# Mutating a minibinder against a bacterial DUF5069 domain-containing protein

Target sequence: MSMKNKGKDLTKEAPRSPHEKIGGFVIIARAIDKCRAELWGKAGEYRFDCPLDNYLFSFKGLKGADVKKFVETGASDGEIVEWVKKNGMPKTEAEIAEWSKTIAVNNYSSEPDSKSWLEGENRRLGLQKDGTLFDMLDADDATCFKGGSNVCL

Starting binder sequence: MTEEEYLERFREILERGAEYKDPSELRRAAREAIPDRELFGDVLQLALSSGSRDALRGAGIPEEEIDRRMRMLELFQK

In silico complex, binder last:
């Protein structure tokens, strides 16, 4: 039971990309990985219910704590996605797809302080200045686990 | 060094945040102060608690700038 849904050891490898979709939702695969890792005590520096995850939770009118309680039952990815779909604010498949497209291209263009932060991270990682948050996270994750080392700059 | 000692060091870096015009330099300074990655995650989460705002206020930092620095801390969570 406890072994079924421990997920990844995030001290050794990155969570799934925020780009990865389950049930049409971006972010959720990553959020599940981080949630399981926190429950297992292997989250490393990753944290569930962070600002990224809360884009999803706000869209669905959910609380991260309630999602975590459901993940703790040992639910599969599919069961978690169905729970997320059934609870909170109803969303059609089209609304989910449009939300996912919108959030995946977010580069904080309307939030000056957050935009400045992202531009600095993009520069550090050798990415385009106007690059997206999702692409920055993928690049940062890749540098953190090169050669099996847990290195982040 | 204890978690509390690392938190105090991190708050000292956060109090000097105006010296770091580039947010990536603030992240870098914080990482140098707290090299253990699991500990960094825990200290960052503690620093986002209400105690850090009080520390910044006690150092004479205006509320608007406190809000900005706390937002930058939130963005380090991944």

All structures and binding outcomes here were computed rather than measured.

## L75E

With L75E, the binder's predicted engagement with the target was severely impaired. In the starting binder, which served as the first parent sequence, L75 on helix 5 rested against the target's Y108, S114 and W117, whereas the mutant could not be placed reliably. Burying a charged carboxylate beside two aromatic rings means stripping away its water, which probably cost too much.

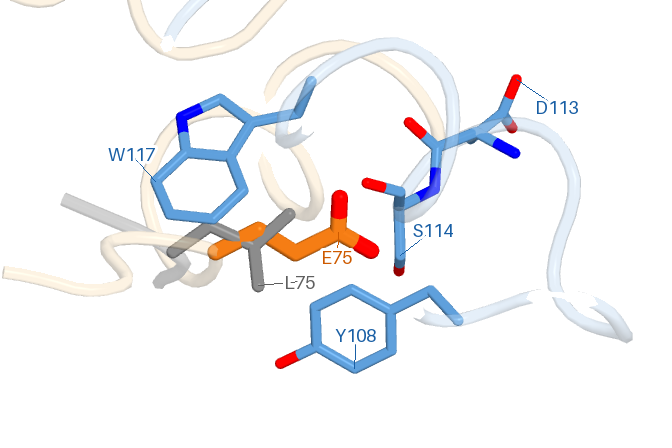
L75E near target Y108, S114 and W117, with the old side chain gray, the new one orange and target residues blue. The close-ups each come from a single predicted structure, whose polar contacts are dashed; the text counts only contacts that most of the models share.

## R37D

R37D appeared detrimental to predicted binding. The binder's R37, on helix 3, had formed a salt bridge with target E45, touched N150 and C152, and hydrogen-bonded to the C152 backbone. No dependable complex emerged with aspartate, which is much shorter and would likely repel E45.

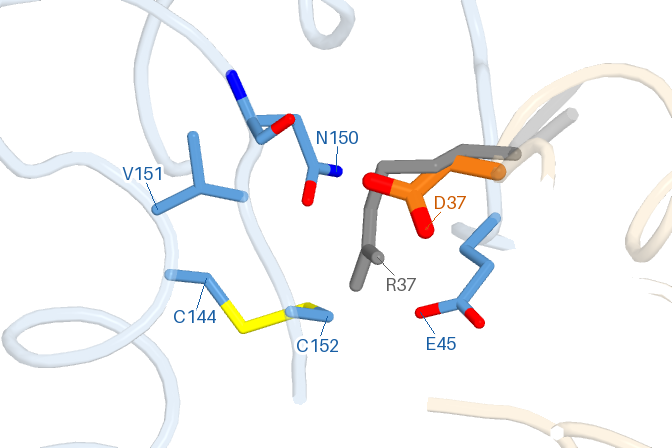
R37D beside target E45, N150 and C152.

## S24Q

The S24Q substitution was about neutral for predicted affinity. On binder helix 2, glutamine kept serine's contact with target G120 and hydrogen bond to E121, and added a hydrogen bond to the W117 backbone. Binder R27 gained contact with E121, but binder D22 lost its salt bridge to target R123. These changes may have cancelled out, and the mutation was not kept.

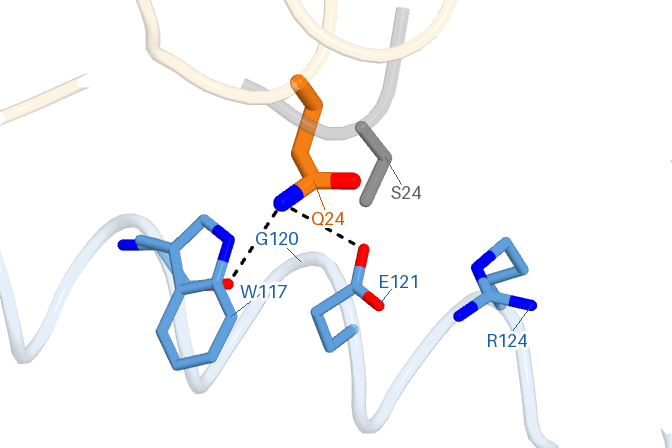
S24Q beside target W117, G120 and E121.

## R37V and Q77R

Together, R37V and Q77R sharply lowered this binder's predicted affinity, leaving its position on the target uncertain. Valine has neither the reach nor the charge to replace R37's salt bridge with target E45. Binder Q77, in the C-terminal tail, had sat against target C50 and P51, where a longer, charged arginine may have fitted poorly. The pair did not reveal how much each mutation cost.

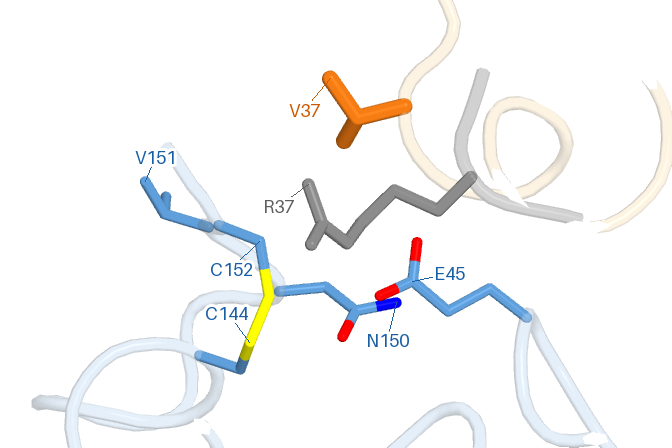
R37V near target E45, N150 and C152.

## S24E

Once S24E was in the sequence, computed affinity was lower. Glutamate formed a salt bridge with target R123 but gave up serine's contacts with G120 and E121. Since the similarly sized glutamine had been tolerated, charge was the likelier problem: an acid so near E121 may have been unwelcome despite its new partner.

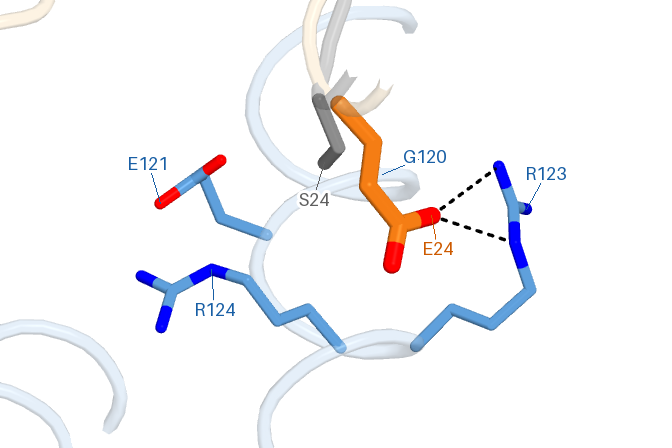
S24E among target G120, E121 and R123.

## D22I

The D22I variant was predicted to bind the target far worse. D22, in the binder loop just before helix 2, had made a salt bridge with target R123. Isoleucine cannot pair with that charge, and the mutant found no convincing binding mode. Aspartates in such positions often stabilize the start of a helix, so the binder's own shape may also have suffered.

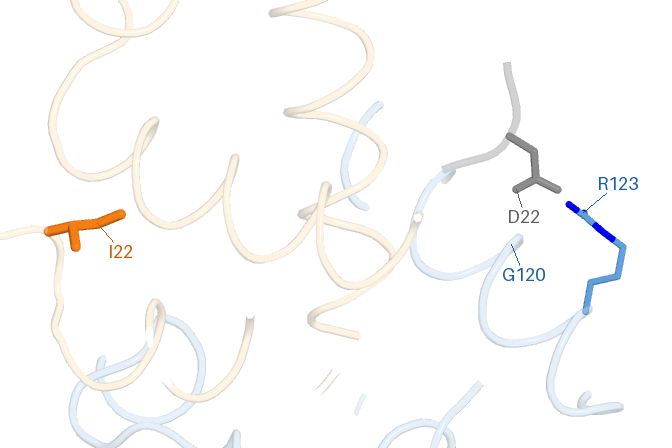
D22I near target G120 and R123.

## R71D and K78F

When the binder took on R71D and K78F, its modelled engagement with the target was impaired, and no reliable complex formed. R71 on helix 5 had lacked a steady partner. The binder's terminal K78, however, had formed salt bridges with target D140 and D141, lain against E45 and Y46, and made a backbone hydrogen bond to K34. Phenylalanine offers those acids no countercharge, a plausible cause of the loss, though R71D may have contributed.

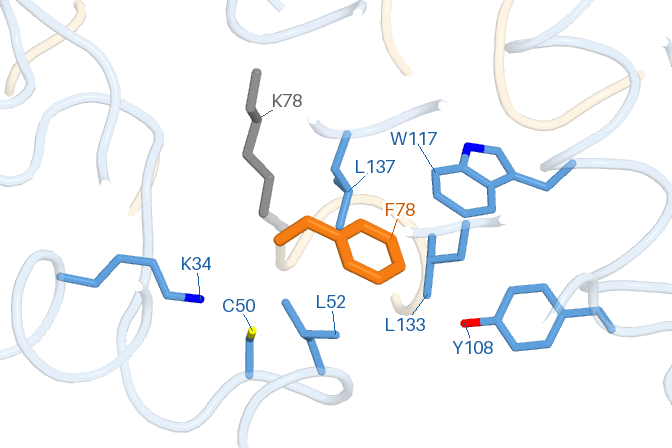
K78F with target K34, Y108, W117 and L137.

## R37D and L75R

The combination of R37D and L75R appeared highly detrimental to predicted binding. It reversed the charge facing target E45 and put a charged group where leucine had met target Y108 and W117, and the mutant could not be docked with confidence. The drop was larger than for R37D alone, suggesting that the aromatic patch disliked a positive charge as well as a negative one.

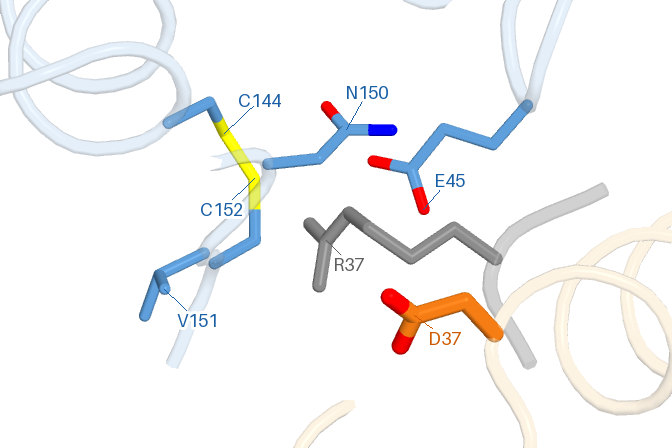
R37D near target E45, C144 and C152.

## L75G and K78R

The L75G and K78R substitutions reduced predicted affinity, and the bound arrangement became uncertain. Glycine removed the side chain that had covered target Y108, S114 and W117, and it also tends to loosen helices. Arginine preserved the positive charge facing target D140 and D141. That made L75G the likelier culprit, although this mutant did not separate the two.

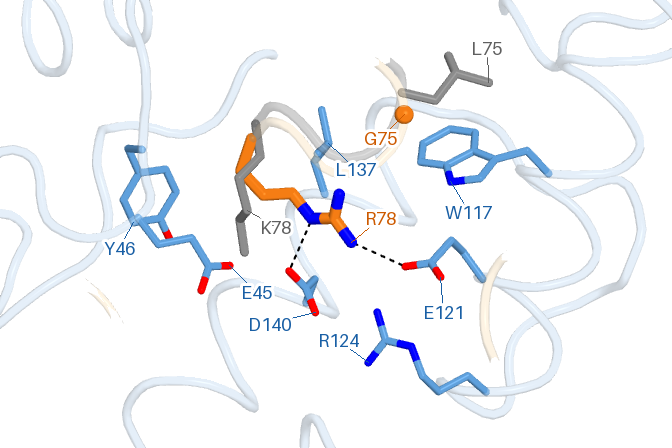
L75G and K78R with target E45, Y46, W117 and D140.

## S24L

S24L lowered the binder's computed affinity. Leucine could not reproduce serine's hydrogen bond to target E121 and only grazed G120, E121 and R123. Farther away, binder Q77 lost contact with target P51. Taken with the glutamine and glutamate mutants, this suggested that position 24 preferred a polar but uncharged side chain.

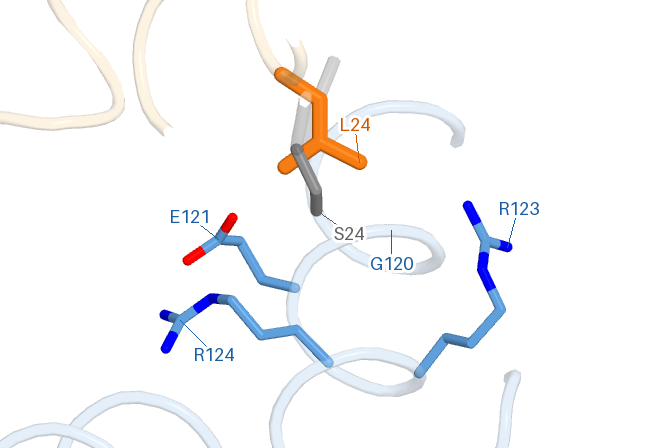
S24L beside target G120, E121 and R123.

## G41L

With G41L in place, predicted affinity was much lower. G41 on binder helix 3 had only brushed target E45 and R47, and the leucine mutant had no trustworthy placement. Glycine lets a helix approach another surface closely, so a bulky, branched replacement may have wedged the two proteins apart.

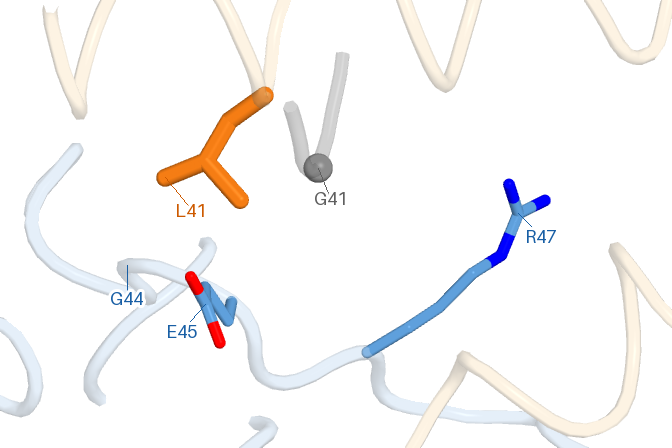
G41L facing target G44, E45 and R47.

## F40V

The F40V variant bound far worse in the prediction, without a well-defined complex. F40 on binder helix 3 had made only glancing contact with target E45, so the interface contacts did not explain the size of the loss. Its ring may instead have supported the binder's own fold in a way that the smaller valine could not.

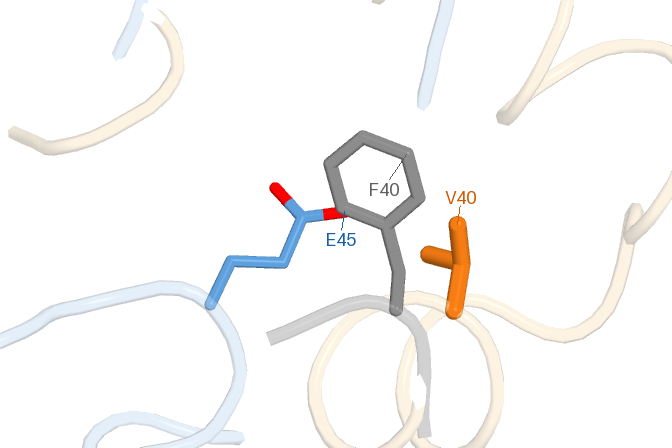
F40V near target E45.

## R27Y and K78R

When the binder took on R27Y and K78R, its predicted engagement with the target was enhanced. On helix 2, R27 had scarcely reached target E45, whereas Y27 lay against target E121. At the tail, R78 kept lysine's salt bridges to target D140 and D141, its contact with Y46 and its backbone hydrogen bond to K34. It also added a salt bridge to E45, though it came near the positive R30.

Elsewhere, binder P23 met target S116 and binder R28 paired with target E121, while binder K21 approached the like-charged target R123. Arginine's broad guanidinium group probably suited the cluster of acids, but this mutant alone could not apportion the gain. Both mutations entered the parent sequence.

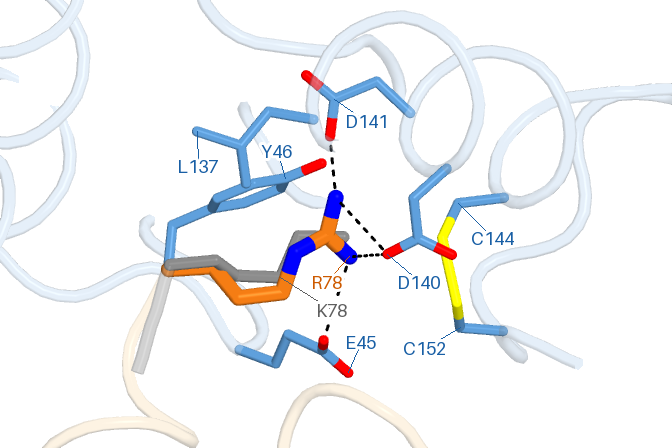
K78R among target E45, Y46, D140 and D141.

## R78K

R78K appeared strongly detrimental to predicted binding relative to the new parent sequence. Lysine held on to target K34, Y46 and D140 but lacked arginine's salt bridges to E45 and D141. Binder E38 also shifted from target G44 to T11. Because Y27 stayed in place, this reversal showed that arginine mattered in that background, perhaps because it can hydrogen-bond to an acidic surface over a wider span than lysine can. R78 was retained.

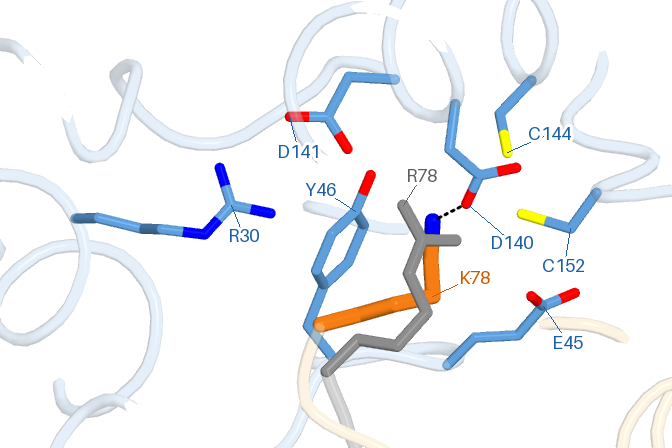
R78K among target E45, Y46, D140 and D141.

## R37F and Q45Y

The R37F and Q45Y substitutions greatly reduced computed affinity. In the parent sequence, binder R37 had formed a salt bridge with target E45 and touched F145, N150, V151 and C152, while binder Q45 had leaned on target R47. With aromatic rings at both helix 3 positions, no reliable complex emerged. Losing the charge at 37 fitted the earlier results, though tyrosine's bulk could also have interfered.

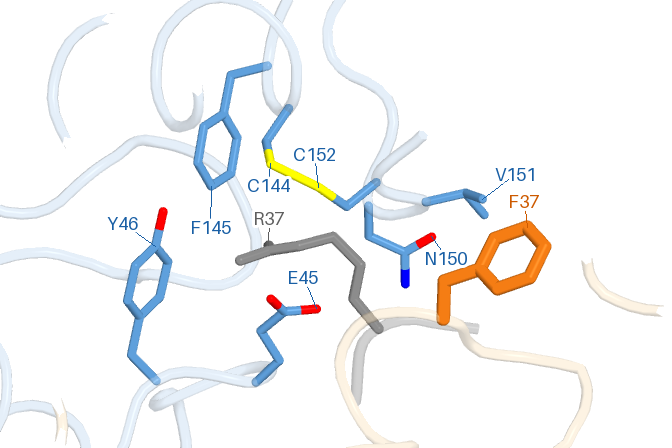
R37F near target E45, F145, N150 and C152.

## G41A

Once G41A was in the sequence, predicted affinity was higher. In the parent sequence, G41 had made a backbone hydrogen bond to target R47, while alanine instead nestled against target E45. Binder R37 gained a salt bridge to target D140, although binder R31 lost its bridge to E45 and binder Q45 let go of R47. There seemed to be room here for a methyl group but, judging from G41L, not for leucine. G41A joined the parent sequence.

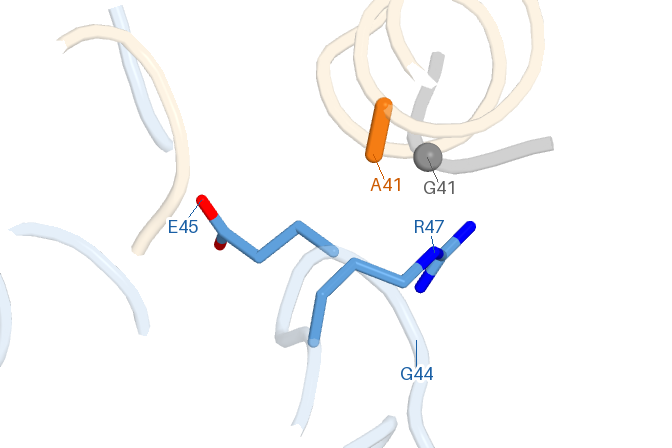
G41A facing target G44, E45 and R47.

## D22L

The D22L variant was predicted to bind much worse and could not be positioned reliably. By this stage binder D22 was hydrogen-bonding to target S116 rather than pairing with R123, and leucine's side chain could do neither. Hydrophobic replacements had now fared badly in both settings, which pointed to a need for polarity or for support of the neighbouring helix, more than for one particular salt bridge.

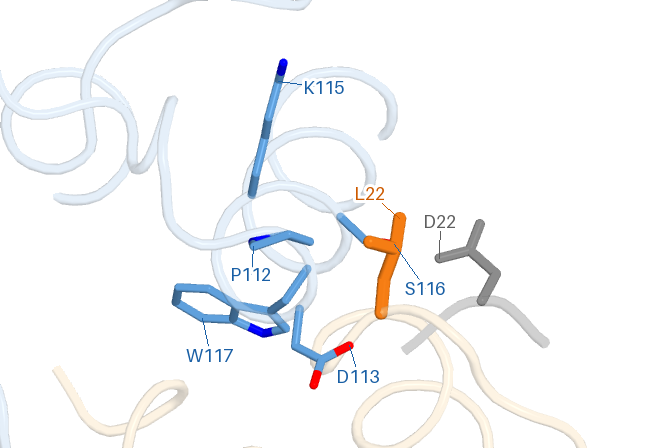
D22L near target D113, K115 and S116.

## E4R and R37D

With E4R and R37D, the binder's modelled engagement with the target was badly impaired, and its placement was unresolved. E4 on helix 1 had made no lasting target contact. Binder R37, although close to the positive target R124, had bridged to both E45 and D140 and touched C144 and C152. An aspartate facing those acids was the probable cause, as R37D had already hurt on its own, but an effect of E4R could not be excluded.

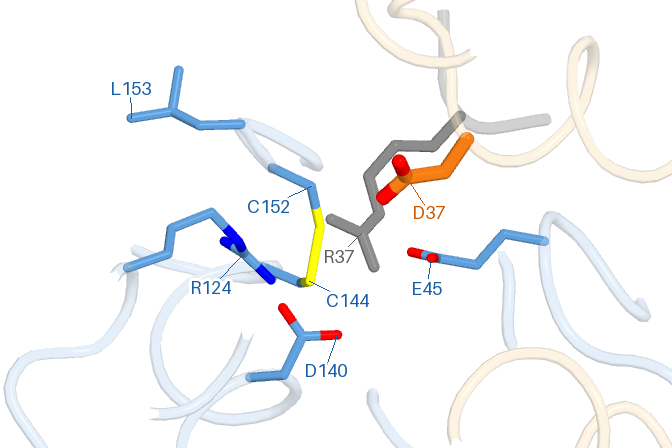
R37D among target E45, R124, D140 and C152.

## D42R

D42R raised this binder's predicted affinity. D42 on helix 3 had formed a salt bridge with target R47, whereas arginine found no consistent partner. Binder Q45 regained its contact with R47, and binder R28 lost both its salt bridge to target E121 and its contact with R124. These contacts did not readily explain the gain, though releasing R47 may have let it settle more comfortably against Q45. The mutation was kept.

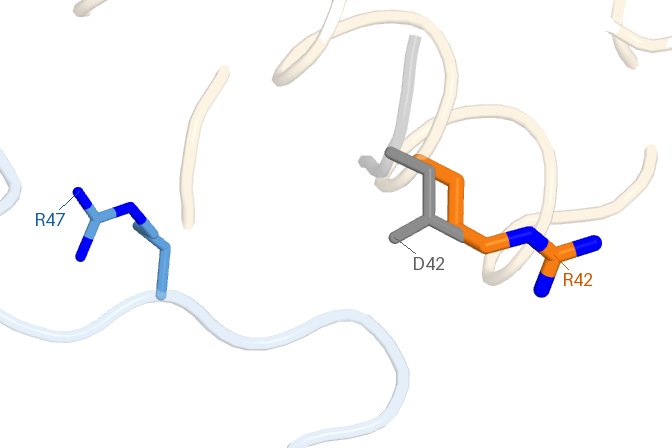
D42R beside target R47.

## R27Y, G41A, D42R and K78R together

The best design carried R27Y, G41A, D42R and K78R. It was predicted to bind far better than the starting binder, and its interface was modelled with confidence.

Final binder sequence: MTEEEYLERFREILERGAEYKDPSELYRAAREAIPDRELFARVLQLALSSGSRDALRGAGIPEEEIDRRMRMLELFQR

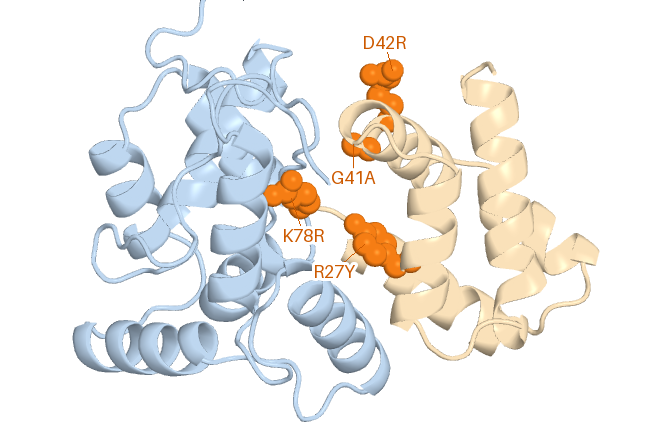
The final complex, with the target pale blue, the binder pale orange and the side chains of R27Y, G41A, D42R and K78R as orange spheres.

## What this target wanted from a binder

The predictions favored arginines at binder positions 37 and 78, facing the target's acidic patch. In the final model, R37 paired with target E45 and D140, while R78 paired with D140 and rested on Y46. They also favored a hydrophobic leucine at binder position 75 against target Y108 and W117, with binder Y27 and F76 giving W117 further cover.

Around those anchors, the preferred binder residues were a small alanine at 41, aspartate at 22, phenylalanine at 40 and a neutral hydrogen-bonding serine or glutamine at 24. Arginine did better than aspartate at 42, so a modelled salt bridge was not always worth keeping.

The binder changes to avoid, by these predictions, were removing the positive charge at 37, giving up arginine at 78, putting a charge at 75, crowding 41, shrinking 40, and placing a hydrophobic side chain at 22 or a hydrophobic or acidic one at 24.